# Fitting a minibinder to an archaeal VapC toxin

A tyrosine juts into the binding site from a loop near the start of this target, a type II toxin-antitoxin system VapC family toxin from Thermoproteota. We follow a 94-residue minibinder through successive mutations, comparing each variant with the reference, the best design up to that point. All structures and outcomes here come from computation, and no affinity was measured.

Target: MFTVVEYPPSLKYVPEVIYPTKRDYALAIKWQVMLRKRGSPLPAVDLLIAAIAFNRGMELVTLDKHFEAVKQVEPQLRIVNRV

Starting binder: GEEEEEEEEAEEAAAELAEVLAEIAEEVAEVAERKGKSSSSIKLAVIYAPEGNTAGFLVIFDEDKGKAYVVTAPRGEREEFVKAVVKLFEEIIS

The two are predicted to dock like this:
Amino acid sequence: MFTVVEYPPSLKYVPEVIYPTKRDYALAIKWQVMLRKRGSPLPAVDLLIAAIAFNRGMELVTLDKHFEAVKQVEPQLRIVNRV
Amino acid sequence: GEEEEEEEEAEEAAAELAEVLAEIAEEVAEVAERKGKSSSSIKLAVIYAPEGNTAGFLVIFDEDKGKAYVVTAPRGEREEFVKAVVKLFEEIIS
Repeated sequence: MFTVVEYPPSLKYVPEVIYPTKRDYALAIKWQVMLRKRGSPLPAVDLLIAAIAFNRGMELVTLDKHFEAVKQVEPQLRIVNRV
Repeated sequence: GEEEEEEEEAEEAAAELAEVLAEIAEEVAEVAERKGKSSSSIKLAVIYAPEGNTAGFLVIFDEDKGKAYVVTAPRGEREEFVKAVVKLFEEIIS
């Protein structure tokens, strides 16, 4: 006798939880130092999110235009803000 | 003392994240089934960072397109957070 509770009808998509790595934290800190010198610091969490996307080679898709400040110190960060 | 309070806060945040993730996984699975889709190129990831009034952060990775989508919500708006994530997932797999 099996119960439906063990598995939903299909587990074809299970979320993968991504945790920040030491590299992600180090990069976010580096960017914050550089941004503070330029007078445009960002919230630490936002920098961490951007660092994770950058370290994974992903394009960051966001409606928040203040992420553009990161490009001033990391020009290779790709941001799309027209979604 | 302070160390115990920090550990308790982290445990509470982890439990909240696990509950939110379970809810999102169920809703996302329903959407994928309804659309007749199964895509290994799209991963749903929650980057946990409980700061201020933020309930959590979500990143949806579309590996085929190389895009990371960010969704956030205020801490008191968990239901709105889940709905926003599910709606964005549905748009991505459409």

That tyrosine is the target's Tyr13. The site also includes strands at Glu16 to Ile18 and Glu59 to Val61, a helical surface bearing Val45, Ile49 and Ile52, and Val83 at the end of the chain. Mutations always refer to the binder, which initially could not be placed reliably on the target.

## Round 1: F89Q

Phe89, in the binder's second helix, had no identifiable partner in the uncertain starting complex. With glutamine there, predicted binding was reduced. The variant could not be placed either, so contacts offer no explanation, though losing a large hydrophobic side chain may have hurt.

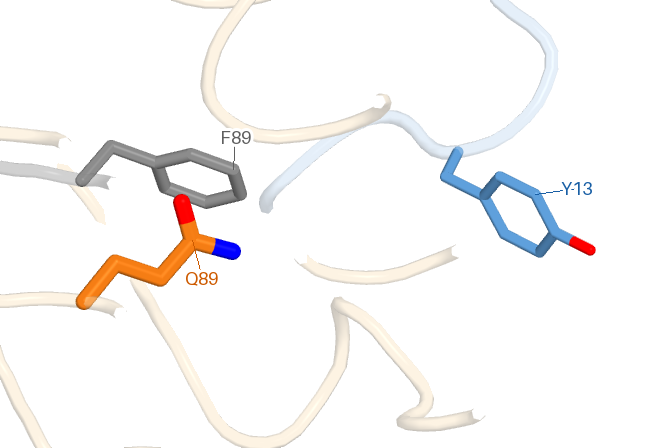
F89Q beside the target's Tyr13, with the old side chain gray, the new one orange and target residues blue. Throughout, dashed lines are the polar contacts of just the one model drawn; the text goes by what most predictions agree on, which may be fewer bonds.

## Round 2: V46A + E91K

Val46 in the first strand and Glu91 in the second helix likewise had no known partners. Changing both improved predicted binding, and the pair became the reference. The binder now had a defined position, with Ala46 grazing the target's Val17 and Ile18, and Lys91 resting against its Val83. This comparison alone could not divide the credit.

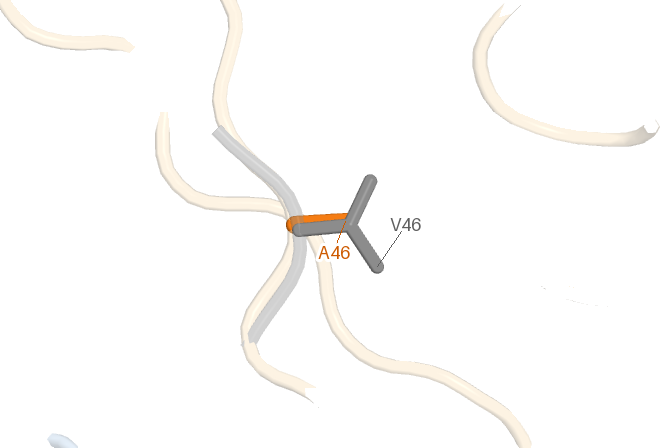
Close-up of V46A, with no target residue near enough to be drawn.

## Round 3: K91E

This mutation returned Lys91, which lay against the target's Val83, to glutamate. Predicted binding was reduced, and the placement became uncertain again. Lysine therefore mattered, at least alongside Ala46. Its hydrocarbon stem can cover a valine, and its charge may suit the nearby carboxyl end of the target chain.

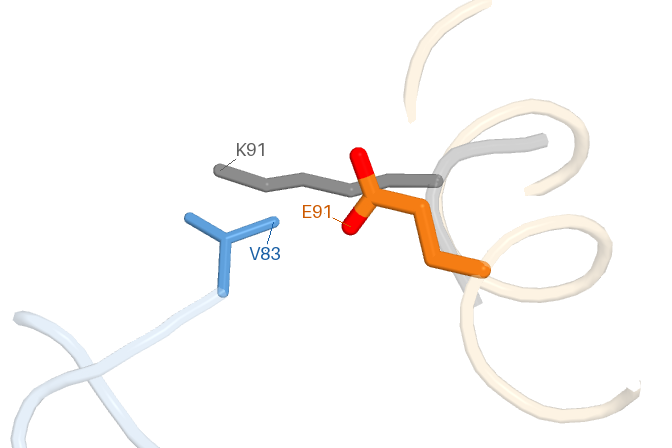
K91E next to the target's Val83.

## Round 4: A68V

Ala68, in the third strand, touched the target's Met58 and made backbone hydrogen bonds with Glu59 and Val61. Valine left predicted binding essentially unchanged. It kept those interactions and reached Ala53, while the binder gained contacts with target Met1 and Val5 and lost one with Leu11. There was apparently room for more bulk, but the reference kept alanine.

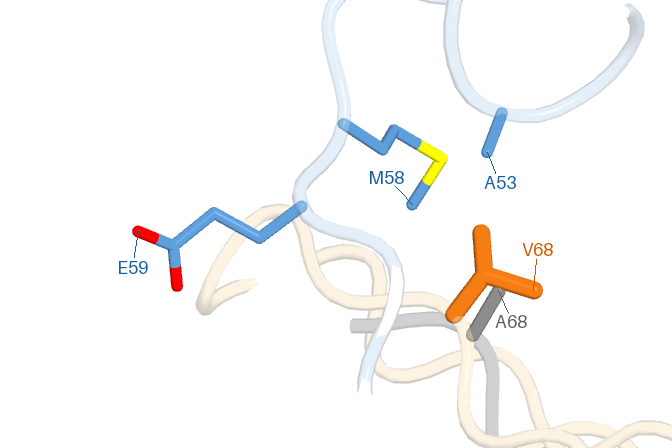
A68V among the target's Ala53, Met58 and Glu59.

## Round 5: A68P

The same Ala68, paired through its backbone with target Glu59 and Val61, next became proline. The result was reduced predicted binding and no dependable placement. Proline lacks an amide hydrogen and fits strands poorly, so it probably disrupted the pairing.

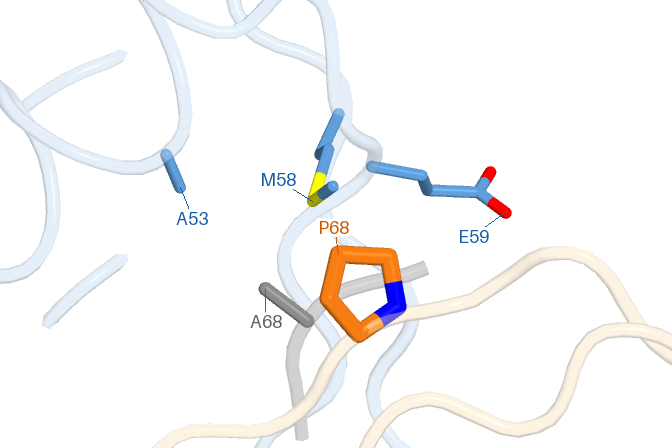
A68P laid onto the earlier design's pose, near target Ala53, Met58 and Glu59.

## Round 6: K43Y

Lys43, in the first strand, lay against the target's Glu16 and formed a salt bridge with it. When tyrosine took its place, predicted binding was reduced. The binder lost its defined position, plausibly because a neutral ring could not replace the charge pair.

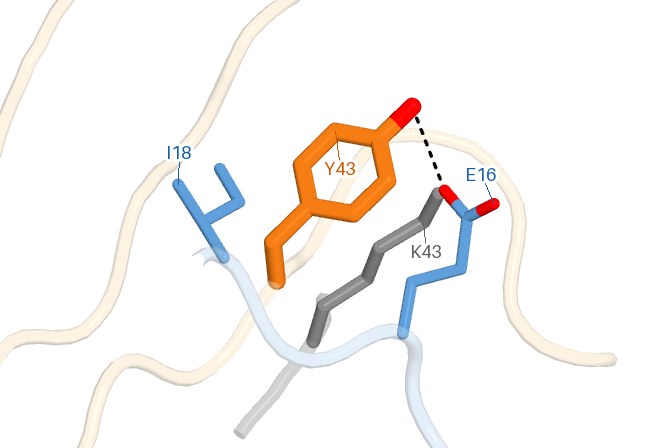
K43Y with the target's Glu16 and Ile18.

## Round 7: K67D + Y69L

Both third-strand residues touched the target's Val61, and Tyr69 also reached Val83. Together, the mutations sharply reduced predicted binding, leaving no reliable model of the complex. Aspartate is a poor strand former and might repel target Glu59, while leucine offers less surface than tyrosine. Either could have been responsible.

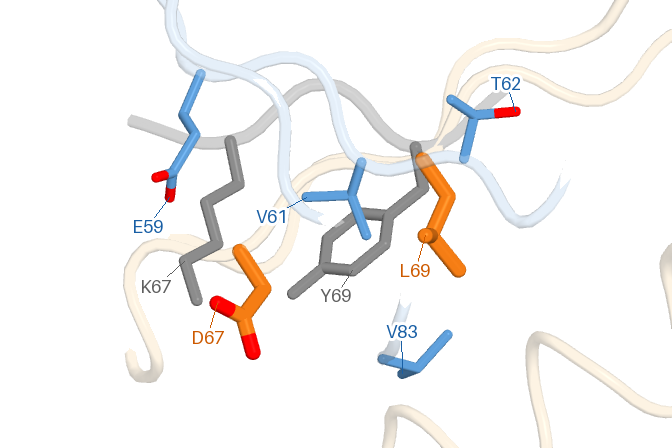
K67D + Y69L laid onto the earlier design's pose, with target Glu59, Val61, Thr62 and Val83.

## Round 8: K67E + A68N

Lys67 leaned on the target's Val61, while Ala68 touched Met58 and paired with the adjoining strand. Predicted binding was reduced for this double mutant, and its placement was uncertain. An acid near Glu59 or a polar amide against Met58 could each be unfavorable, but their effects were not separated.

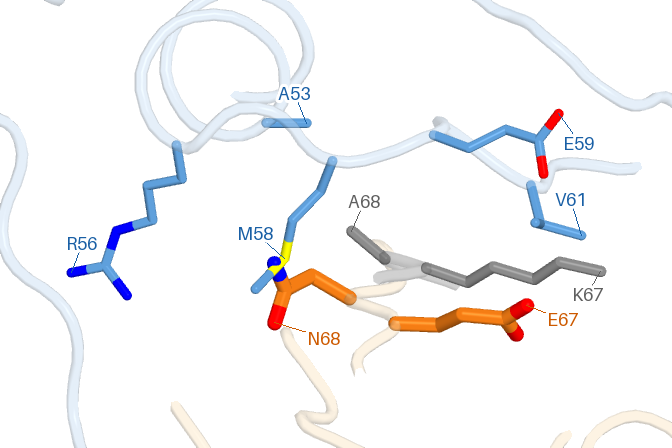
K67E + A68N laid onto the earlier design's pose, with target Ala53, Arg56, Met58, Glu59 and Val61.

## Round 9: K43A

Here Lys43, the salt-bridge partner of target Glu16, was trimmed to alanine. This reduced predicted binding and left the binder without a settled position. Since both a small and a large neutral residue fared worse, this reference probably depended on the charge.

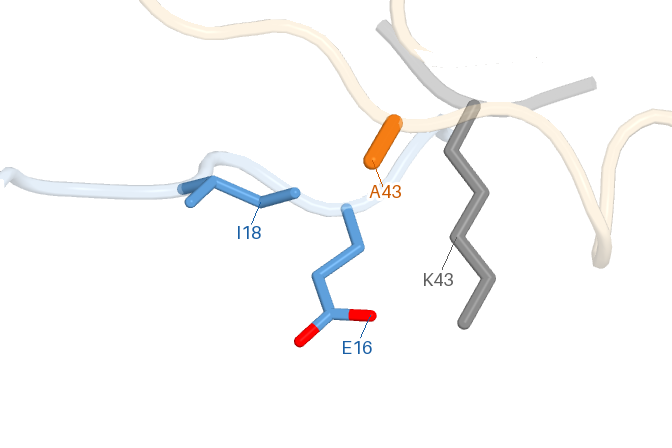
K43A near the target's Glu16 and Ile18.

## Round 10: K91L

Leucine replaced Lys91, the neighbor of the target's Val83. Predicted binding was reduced, with no trustworthy placement. Hydrophobicity alone was apparently insufficient. Taken with the glutamate result, this suggests that lysine's reach or positive charge was useful.

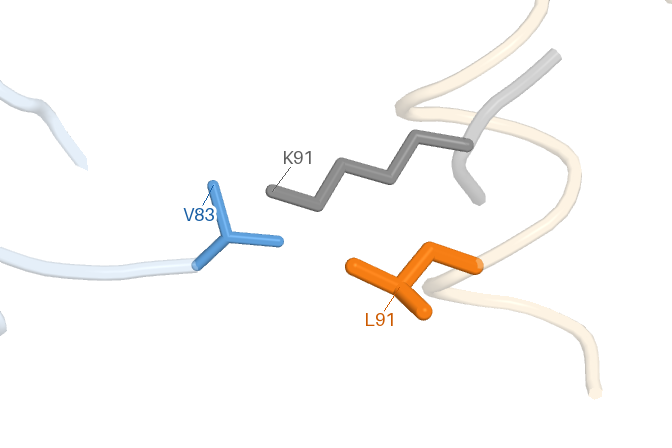
K91L beside the target's Val83.

## Round 11: A46Y

Ala46 only brushed the target's Val17 and Ile18. Tyrosine improved predicted binding by a large margin and entered the reference. Its backbone hydrogen-bonded to target Glu16 and Ile18, binder Tyr48 also bonded to the Ile18 backbone, and binder Ile47 settled against Ile18 and Pro20. The Lys43 salt bridge disappeared, as did the packing of binder Ala25 on Pro15 and Ala29 on Leu11.

The gain seems to have come from strand pairing, which tyrosine supports better than alanine. Strand preference may not be the whole story, since the original valine also favors strands, although it was never tested alongside Lys91.

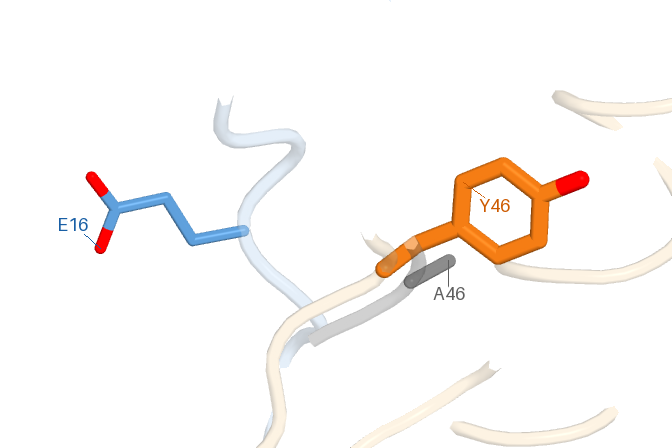
A46Y alongside the target's Glu16.

## Round 12: A29L

Ala29, in the first helix, made only glancing contact with the target's Leu11. With leucine, predicted binding was greatly reduced and the complex could no longer be modelled with confidence. The larger side chain may have crowded the target loop or the binder's own core.

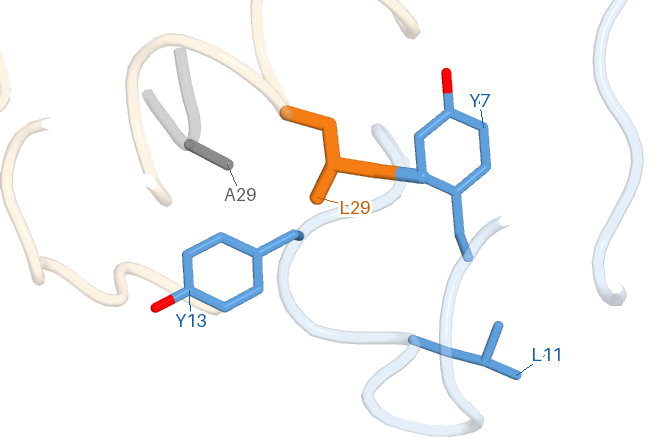
A29L near the target's Tyr7, Leu11 and Tyr13.

## Round 13: Y46H + F57W

Tyr46 paired with target Glu16 and Ile18, while Phe57, in the second strand, covered Val45, Ile49 and Ile52. The combination reduced predicted binding substantially. The binder shifted: His46 had no persistent partner, and Trp57 kept Val45 and Ile49 but lost Ile52. Contacts around target Leu11, Pro15 and Glu16 were rearranged, and binder Ser39 and Ile42 left Tyr13. Weaker strand pairing, an oversized ring or both could explain the drop.

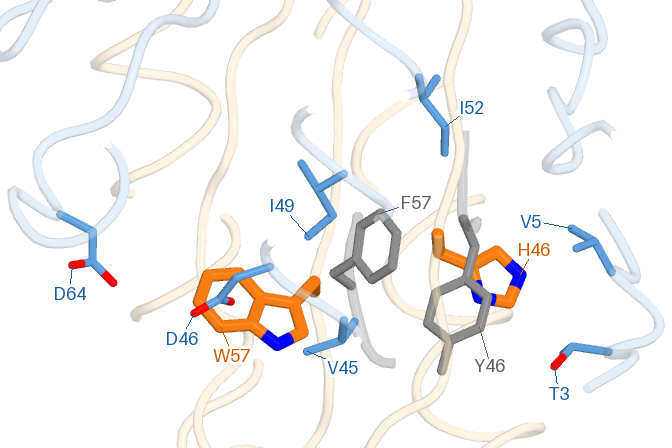
Y46H + F57W with target Thr3, Val5, Val45, Asp46, Ile49, Ile52 and Asp64.

## Round 14: L88Q

Leu88, in the second helix, sat against the target's Val83. Changing it to glutamine reduced predicted binding. Gln88 made no lasting target contact, and binder Ile42 and Phe57 lost Tyr13 and Ile52, respectively. New contacts with target Ser10 and Lys12 did not compensate. A nonpolar side chain probably suits Val83 better at this position.

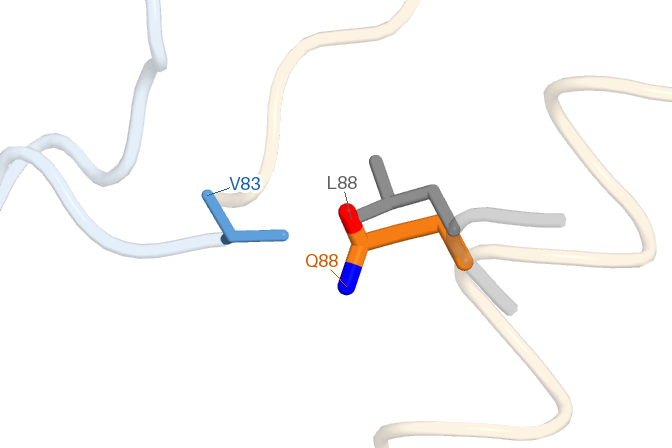
L88Q next to the target's Val83.

## Round 15: E26K

Glu26, in the first helix, just skimmed the target's Leu11. Predicted binding was about the same after the charge reversal, so the reference stood. Lys26 found no consistent partner, suggesting a peripheral position.

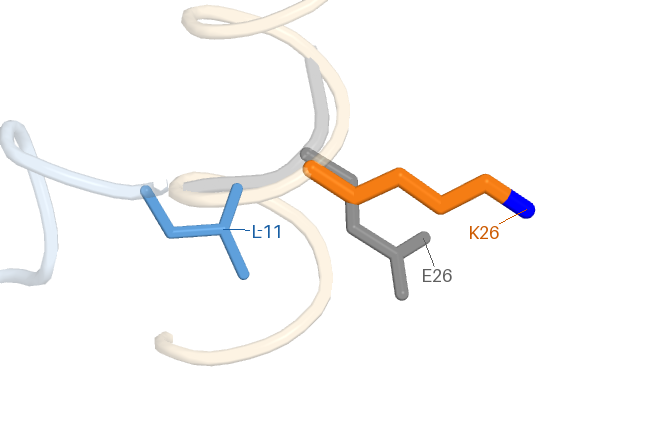
E26K near the target's Leu11.

## Round 16: A68M

Ala68 still touched the target's Met58 and paired with Glu59 and Val61. Methionine improved predicted binding and was kept. It preserved those interactions and extended to Ile49, Ile52 and Ala53, while binder Ser38 gained a hydrogen bond to target Lys12. The long, flexible side chain likely filled hydrophobic space that alanine and valine could not reach.

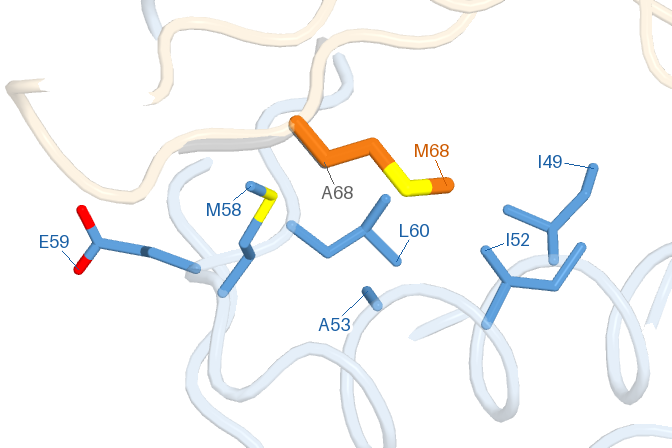
A68M among the target's Ile49, Ile52, Ala53, Met58, Glu59 and Leu60.

## The resulting design

The best design carried V46Y + A68M + E91K relative to the start. Its predicted binding was greatly improved, and its interface was modelled with confidence.

Final binder: GEEEEEEEEAEEAAAELAEVLAEIAEEVAEVAERKGKSSSSIKLAYIYAPEGNTAGFLVIFDEDKGKMYVVTAPRGEREEFVKAVVKLFEKIIS

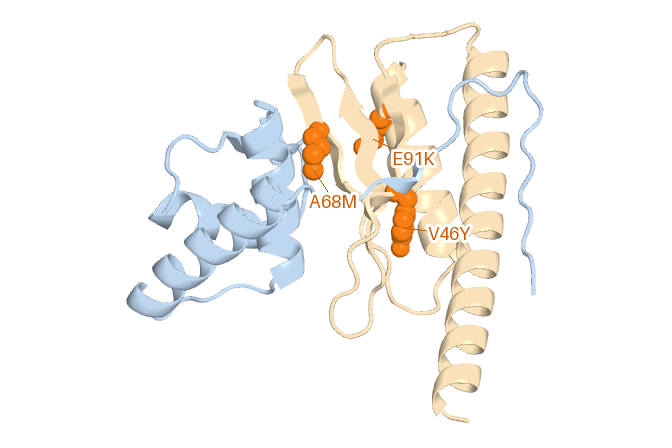
The final complex, with the target pale blue, the binder pale orange and side chains that differ from the start as orange spheres.

## What this target wants

The predictions favor a binder that pairs with both target strands. Binder positions 44, 46 and 48 run along Glu16 to Ile18, with tyrosine preferred at 46. Positions 66 and 68 pair with Glu59 to Val61. Between these strands, the target's helical patch favors hydrophobic side chains: a long, flexible Met68, accompanied by Ile47, Phe57 and Val70.

Near target Val83, the models favor nonpolar Leu88 and a long, positive Lys91, with Tyr69 also in contact. Target Tyr13 is cradled by binder Val28, Ile42, Leu44 and Phe89. Lys43 helped before Tyr46 arrived, though its salt bridge did not persist.

The predictions argue against proline at 68, leucine at 29, glutamine at 88 or 89, and glutamate or leucine at 91. Acids at 67, leucine at 69, asparagine at 68, histidine at 46 and tryptophan at 57 also warrant caution, but each was tested only as part of a pair.